Reshaping a minibinder for a bromodomain

The surface this binder covers is a patch of loops and adjoining helix, where tyrosines and small hydrophobic side chains lie among asparagines and a few charged residues. It belongs to a bromodomain-containing protein from Soboliphyme baturini. All structures and binding outcomes here are computed predictions, not laboratory measurements.

The target sequence: MVVRPRTEFLLNVVDSLAKKDDLNVFAQPVLEQEVPGYHRIIKKPIDLAAMREKILNFECRSLVSLEQDFMLMISNCLKFNRKNPYYYKYGLRMKEEVGLFC

The starting design, an 83-residue minibinder: NSNSASGLAAKKAFEKLLEDLKKIEKSGTADEKAAIKKILEIVKKQAAKKELMEAIKEEMKKSSVSARVRRILLDMLSALEVM

Predicted starting complex, target first:
């Protein structure tokens, strides 16, 4: 039985979601120096670059695990930006995009 | 509504964000200076709200935009939406 390479599949899923993140809001980690107070509020930060690293390092090996990271990423955005309607709406759109892969 | 209390507060926030961009333009990287100069030129032309928002979004699509400039541009989009 031949199984498609799992690493390539998972990276393709991340890349597809990254295309939907057209303003690059989730592309890289949030730096405390650039957004003071972020890490006080967000205890489990995650971004698309970190997801790629987890796949390449075999720390993320399933679509279920990847979906959990996507949902964490979106939840962090909604939590941190709950009083900013533009950011919150952007996060909700990205949540809908994750739903299309799950 | 640009003349409501929330619209006036958003205008003040937008003007503060412009000042923050001008500070980075003086001390930032070449990539930061280029992105900021483009935004400030569009503001100086008194472009319509939608035209300004589209220009900001176009700059944010570039990978050369630093995280601190990206955050300011996102805050500017938030203010413009209310104005």
């Amino acid at each position: 039985m031949v199984v498609r390479p799992r690493t390539e599949f998972l990276l393709n899923v991340v890349d597809s979601l990254a295309k939907k993140d057209d303003l690059n809001v989730f592309a890289q980690p949030v730096l405390e120096q650039e957004v003071p107070g972020y890490h006080r509020i967000i205890k489990k930060p995650i971004d698309l670059a970190a997801m790629r690293e987890k796949i390449l390092n075999f720390e993320c090996r399933s679509l279920v695990s990847l979906e959990q990271d996507f949902m964490l990423m979106i939840s962090n955005c909604l939590k941190f930006n709950r009083k900013n309607p533009y950011y919150y709406k952007y996060g909700l759109r990205m949540k809908e995009e994750v739903g299309l892969f799950c | 509504n640009s003349n409501s209390a929330s619209g006036l507060a958003a205008k003040k926030a937008f003007e503060k964000l412009l000042e923050d961009l001008k500070k980075i333009e003086k001390s930032g990287t070449a990539d930061e200076k280029a992105a900021i100069k483009k935004i400030l030129e569009i503001v100086k032309k008194q472009a319509a709200k939608k035209e300004l928002m589209e220009a900001i979004k176009e700059e944010m699509k570039k990978s050369s935009v630093s995280a601190r400039v990206r955050r300011i541009l996102l805050d500017m989009l938030s203010a413009l939406e209310v104005m």

The binder's helix 3 lies against target L23 and N24, while its helix 4 reaches from target E34 and V35 across to N84, Y86, Y87 and K89. Every swap is in the binder, and each variant is built on, and compared with, the best design so far.

What does L17F/M60R do? It gives a far poorer predicted binder, with no reliable placement on the target. L17 in helix 1 has no steady target contact, whereas M60 in helix 3 rests on target L23. A charged arginine may suit that leucine badly, though the helix 1 swap could also contribute.

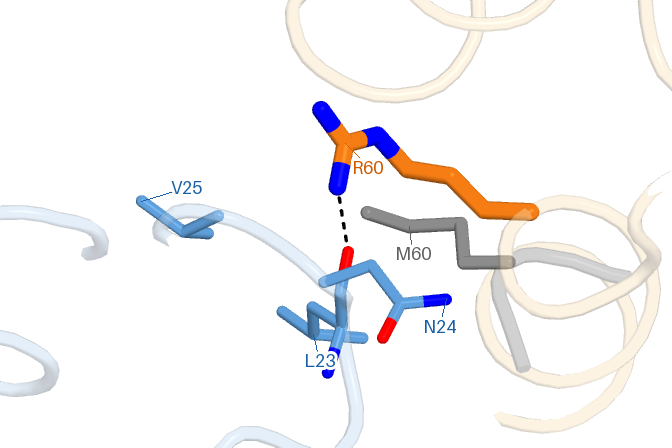
M60R, with the old side chain in gray, the new one in orange and target L23, N24 and V25 in blue. Each close-up shows one of several predicted models, with close polar atoms joined by dashes; the discussion ignores those that don't recur across predictions.

How does L74F/S78L fare in helix 4? Predicted binding is far poorer, and the binder's position becomes uncertain. Beforehand, L74 sits against target V25 and Y87, and S78 hydrogen-bonds to target N84. Both swaps add bulk and one removes a hydroxyl, so either could be responsible.

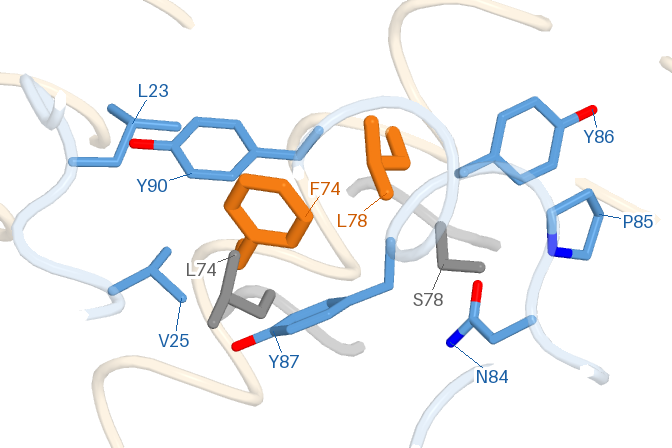
L74F/S78L beside target V25, N84, Y86 and Y87.

What about S78V alone? This is also a far poorer predicted binder, without a dependable bound arrangement. Valine cannot replace serine's hydrogen bond to target N84, and its branched shape may crowd the site. The same problem could account for the previous variant.

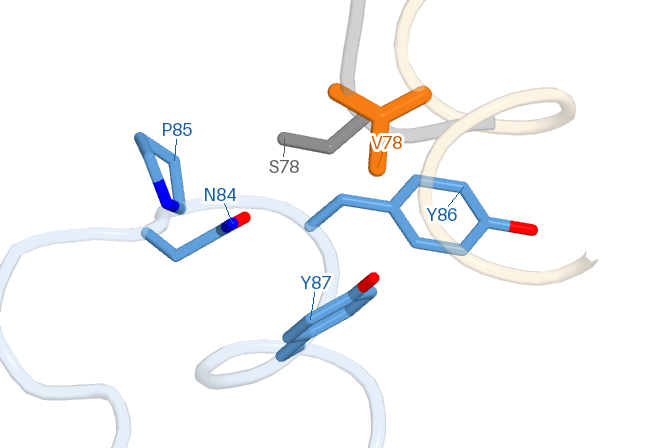
S78V near target N84, P85, Y86 and Y87.

What happens with M60L/A67S? The result is a better predicted binder, and both swaps are carried forward. Leucine preserves methionine's contact with target L23 and the backbone hydrogen bond to N24. In helix 4, A67 only grazes target E34, while serine hydrogen-bonds to it. That bond is a plausible source of the gain, but neither swap is tested alone.

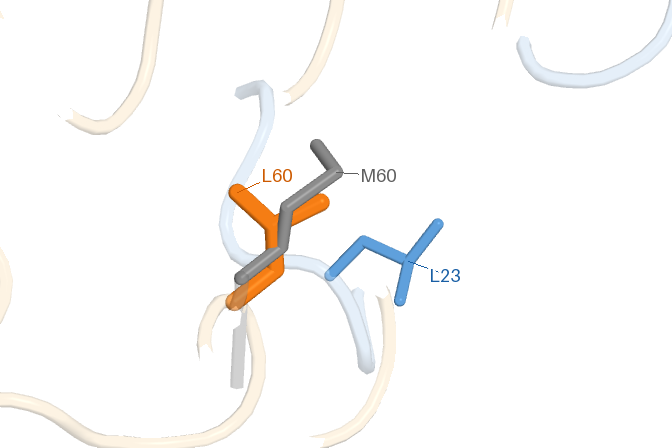
M60L next to target L23.

How does D75Y affect helix 4? It makes a poorer predicted binder. The aspartate's hydrogen bond to target Y87 gives way to a ring lying against N84 and Y87, and binder K57 gains contact with target Y86. The added packing apparently fails to make up for a small polar partner.

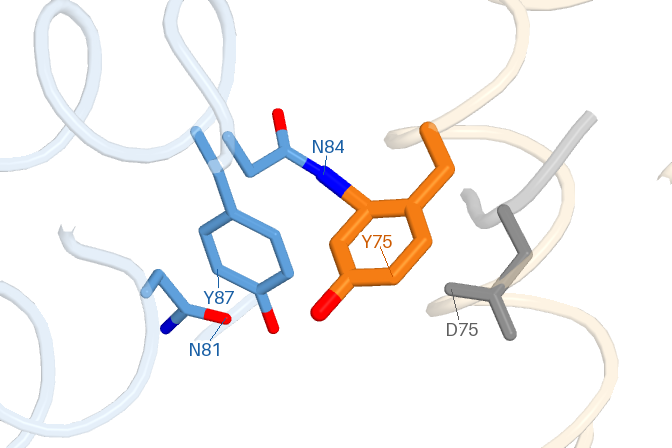
D75Y among target N81, N84 and Y87.

What comes of R71F/L74F? This variant is a better predicted binder and becomes the best design so far. R71, by now touching only target V35, becomes a ring nestled against V30, V35, F80 and Y87. F74 keeps leucine's contacts with target V25 and Y87 and reaches L23, Y86 and Y90 too. Nearby, binder K57 gains a hydrogen bond to target Y86, and binder R70 shifts its packing from target N24 to V25.

Broad, nonpolar rings seem to suit these valines and aromatics, although the credit belongs to the pair. L74F is evidently acceptable in this setting, which adds to the suspicion on S78L earlier.

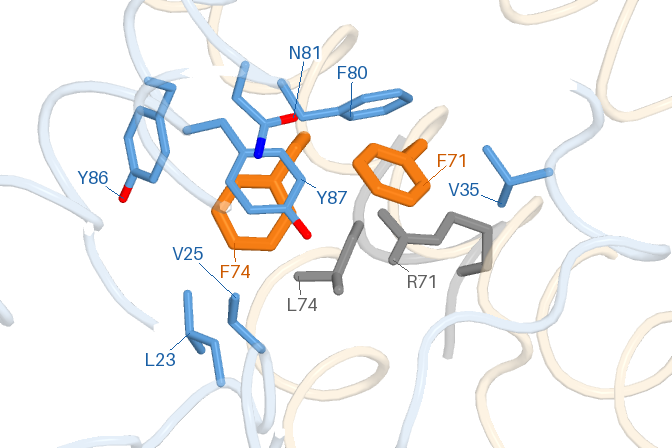
R71F/L74F with target L23, V25, V35, F80, Y86 and Y87.

Where does F71E/E81D lead? To a far poorer predicted binder that cannot be placed with confidence. Glutamate puts a charge where F71 meets the target's hydrophobic cluster. Further along helix 4, aspartate shortens a side chain that lies on target Y86 and forms a salt bridge with K89. Burying a charge is probably costly, but the effects are not separated.

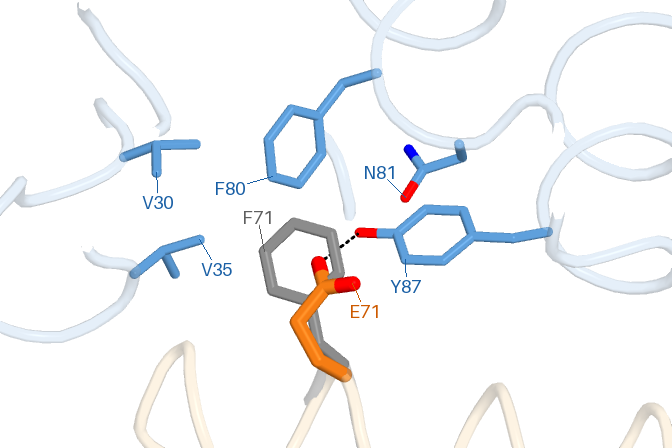
F71E beside target V30, V35, F80 and Y87.

And F71Y/F74Q? Predicted binding is again far poorer, and no trustworthy complex emerges. Tyrosine keeps the ring at 71 but adds a hydroxyl that needs room and a partner. Glutamine puts a polar amide where F74 lies among the target's tyrosines, L23 and V25. Either may spoil the nonpolar fit.

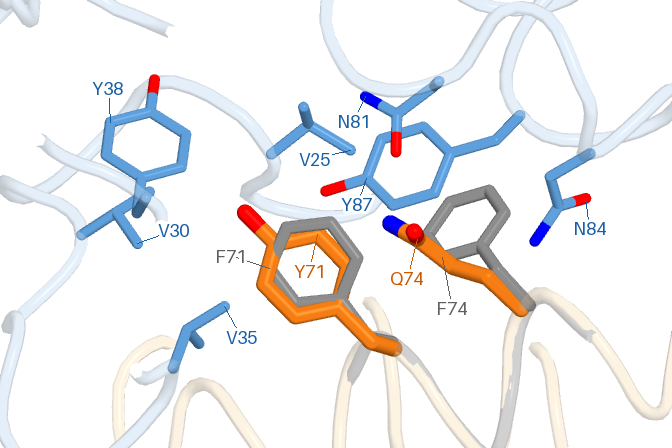
F71Y/F74Q laid onto the earlier design's pose, with target V25, V30, V35 and Y87.

What is the effect of F71V/D75L? The design becomes a poorer predicted binder. Valine loses the ring's contacts with target V30, V35, F80 and Y87, and merely brushes N84. L75 touches target N84 but cannot hydrogen-bond to it, as D75 does by this stage. Binder L60 also loses its backbone bond to target N24. Hydrophobicity alone seems no substitute for reach and polar pairing.

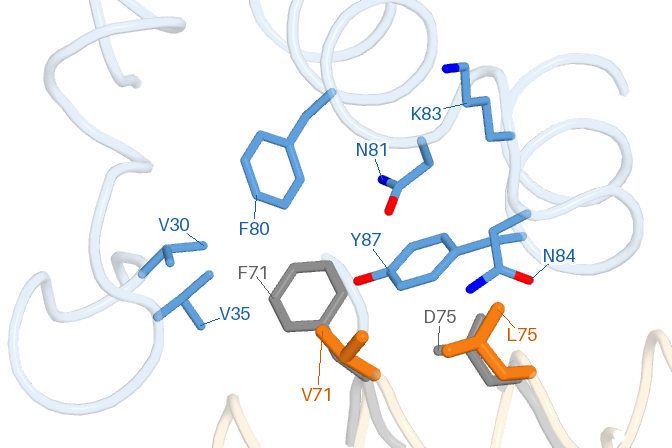
F71V/D75L near target V30, V35, F80, N84 and Y87.

Does K11R make a difference? Predicted binding stays about the same, and the swap is not kept. Neither side chain makes steady contact with the target from helix 1, and both are positively charged.

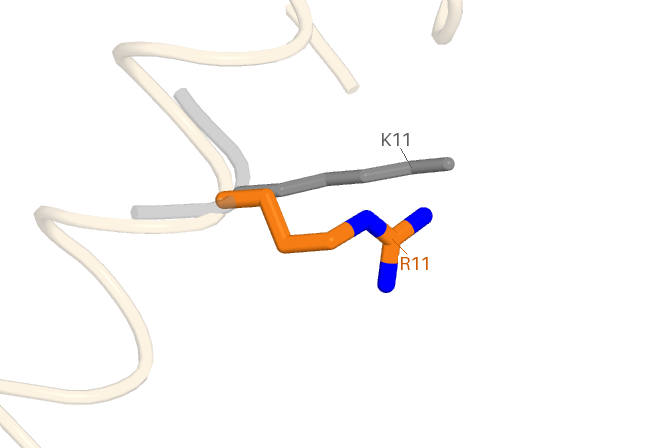
K11R, with no target residue close enough to be drawn.

How does R68D/E81S turn out? It is a far poorer predicted binder. R68 in helix 4 lies against target E34, so aspartate there brings like charges together. S81 gives up both target Y86 and the salt bridge to K89, and binder S78 loses its hydrogen bonds to target N84 and the Y86 backbone. Repulsion and lost contacts may both contribute.

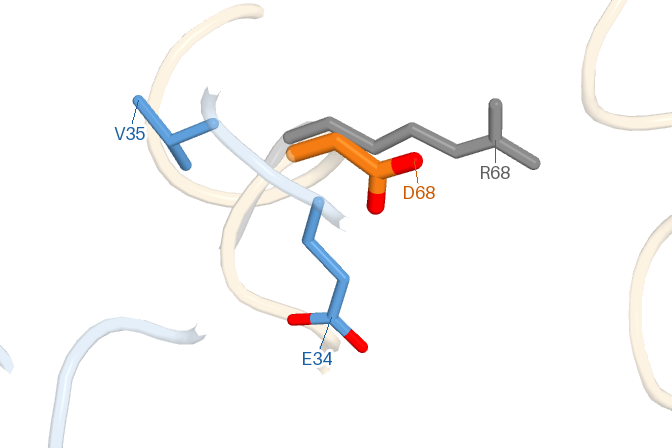
R68D beside target E34 and V35.

What does L60M/K61D do to helix 3? It yields a far poorer predicted binder with no settled position. Both original residues touch target L23 and make backbone hydrogen bonds to N24. Methionine makes those same contacts in the starting design, so suspicion leans toward K61D, which brings a negative charge near target D22.

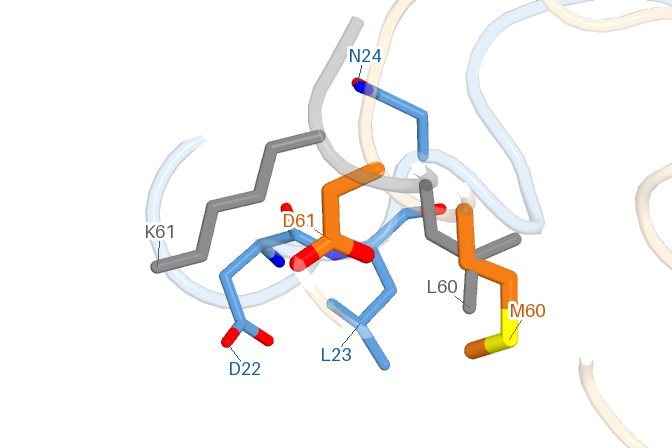
L60M/K61D laid onto the earlier design's pose, with target D22, L23 and N24.

What about R68E/D75V? This variant is a far poorer predicted binder, and its docking is uncertain. Glutamate replaces the arginine beside target E34, while valine removes the group that hydrogen-bonds to target N84. Charge repulsion and a lost polar partner would both fit earlier results.

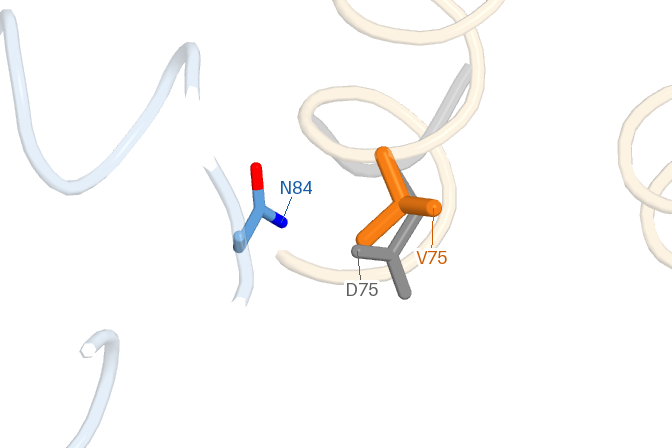
D75V laid onto the earlier design's pose, next to target N84.

What follows from E81Q? Predicted binding is essentially unchanged, so E81 stays. Glutamine loses the salt bridge to target K89 but still rests on Y86. The charge pair therefore looks dispensable, and a side chain long enough to reach the tyrosine may matter more.

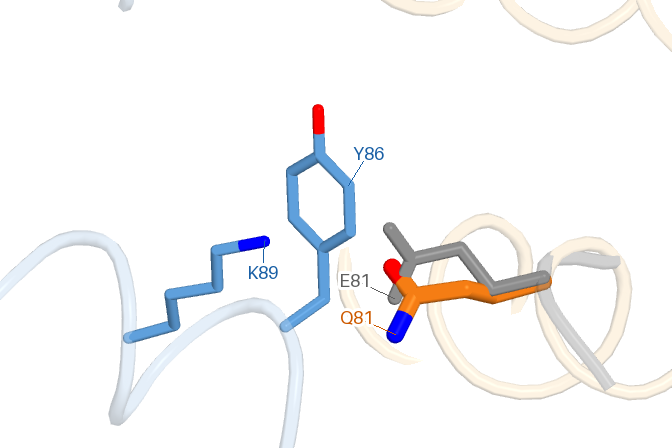
E81Q with target Y86 and K89.

How does the design respond to L60Q/R68K? It becomes a far poorer predicted binder, lacking a credible bound position. Glutamine is polar where leucine meets target L23. Lysine keeps the positive charge beside target E34 but lacks arginine's broad, flat tip. The first swap recalls M60R, though neither can be blamed alone.

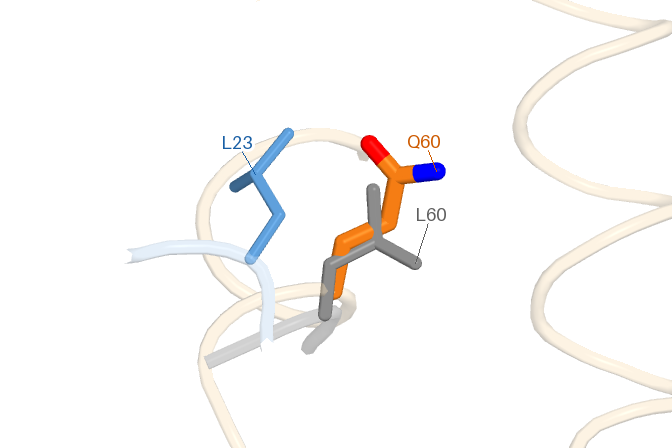
L60Q next to target L23.

Does E59F make a difference? It gives a better predicted binder and is carried forward. This helix 3 position has no steady target contact before or after, although binder K61 newly touches target D22. The contacts at 59 do not explain the gain, which may be indirect.

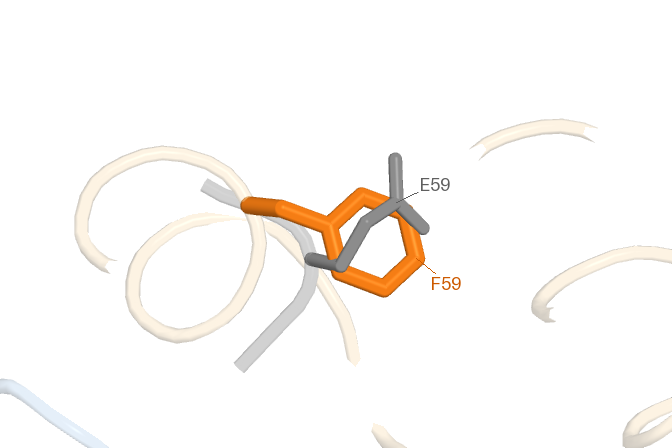
E59F, with no target residue near enough to appear.

What happens with R70W in helix 4? A far poorer predicted binder results, with no clear placement. Arginine lies along target V25 and hydrogen-bonds to Y87. A rigid, bulky tryptophan probably cannot reproduce that combination of flexible stem and polar tip.

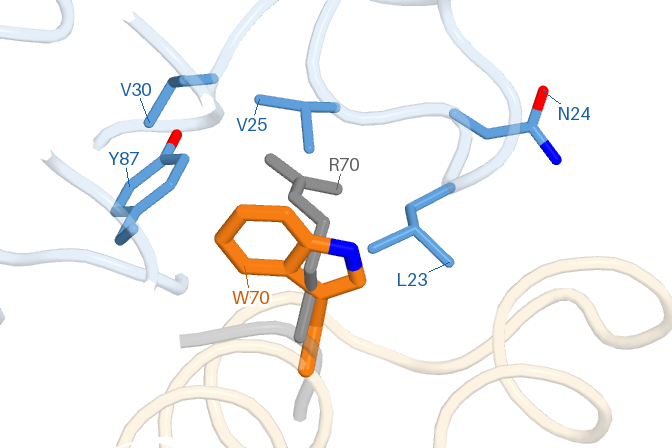
R70W among target L23, N24, V25, V30 and Y87.

And D75S? It is about as good a predicted binder as the best design so far, and D75 is retained. Serine keeps the hydrogen bond to target N84, although binder K57 loses its bond to target Y86 and binder F71 loses touch with target V35 and F80. Set beside tyrosine, leucine and valine here, this suggests that a small hydrogen-bonding group matters more than charge.

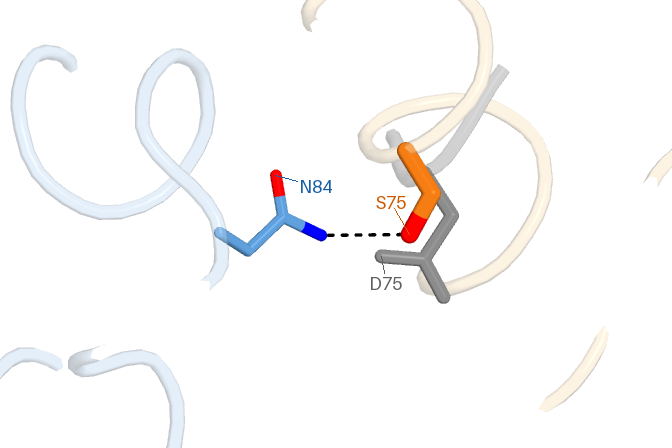
D75S beside target N84.

The best design overall carries E59F/M60L/A67S/R71F/L74F. It is a far better predicted binder than the starting design, with a confidently modelled interface.

Its sequence: NSNSASGLAAKKAFEKLLEDLKKIEKSGTADEKAAIKKILEIVKKQAAKKELMEAIKEFLKKSSVSSRVRFILFDMLSALEVM

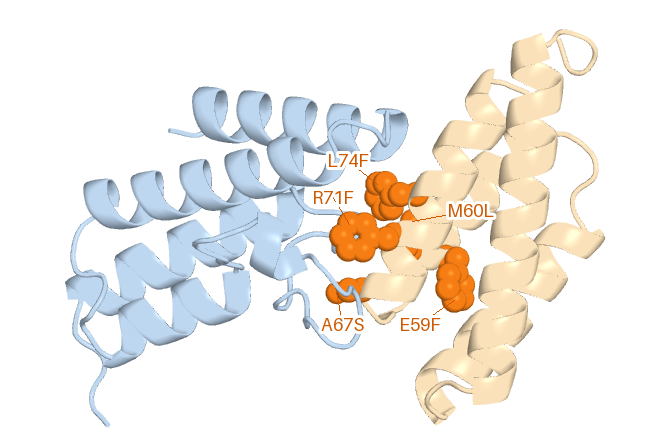
The whole final complex, with the target in pale blue, the binder in pale orange and the side chains that differ from the start as orange spheres.

What does this target want from a binder? The predictions favor phenylalanines at binder positions 71 and 74, the first against target V35, F80 and Y87, the second among L23, V25 and the tyrosines. They also favor a nonpolar side chain at 60, such as leucine, on target L23. Phenylalanine at 59 helps without steadily touching the target.

Around that core, they favor small hydrogen-bonding residues: serine at 67 for target E34, and aspartate or serine at 75 plus serine at 78 for target N84. Longer side chains complete the rim, with lysine at 61 near target D22, arginine at 68 beside E34, arginine at 70 spanning V25 and Y87, and glutamate or glutamine at 81 on Y86.

The clearest things to avoid, each predicted from a single swap, are tryptophan at 70, tyrosine at 75 and valine at 78. Paired swaps also argue, less directly, against acidic residues at 61 and 68, polar ones at 60, 71 and 74, and a smaller side chain in place of the ring at 71.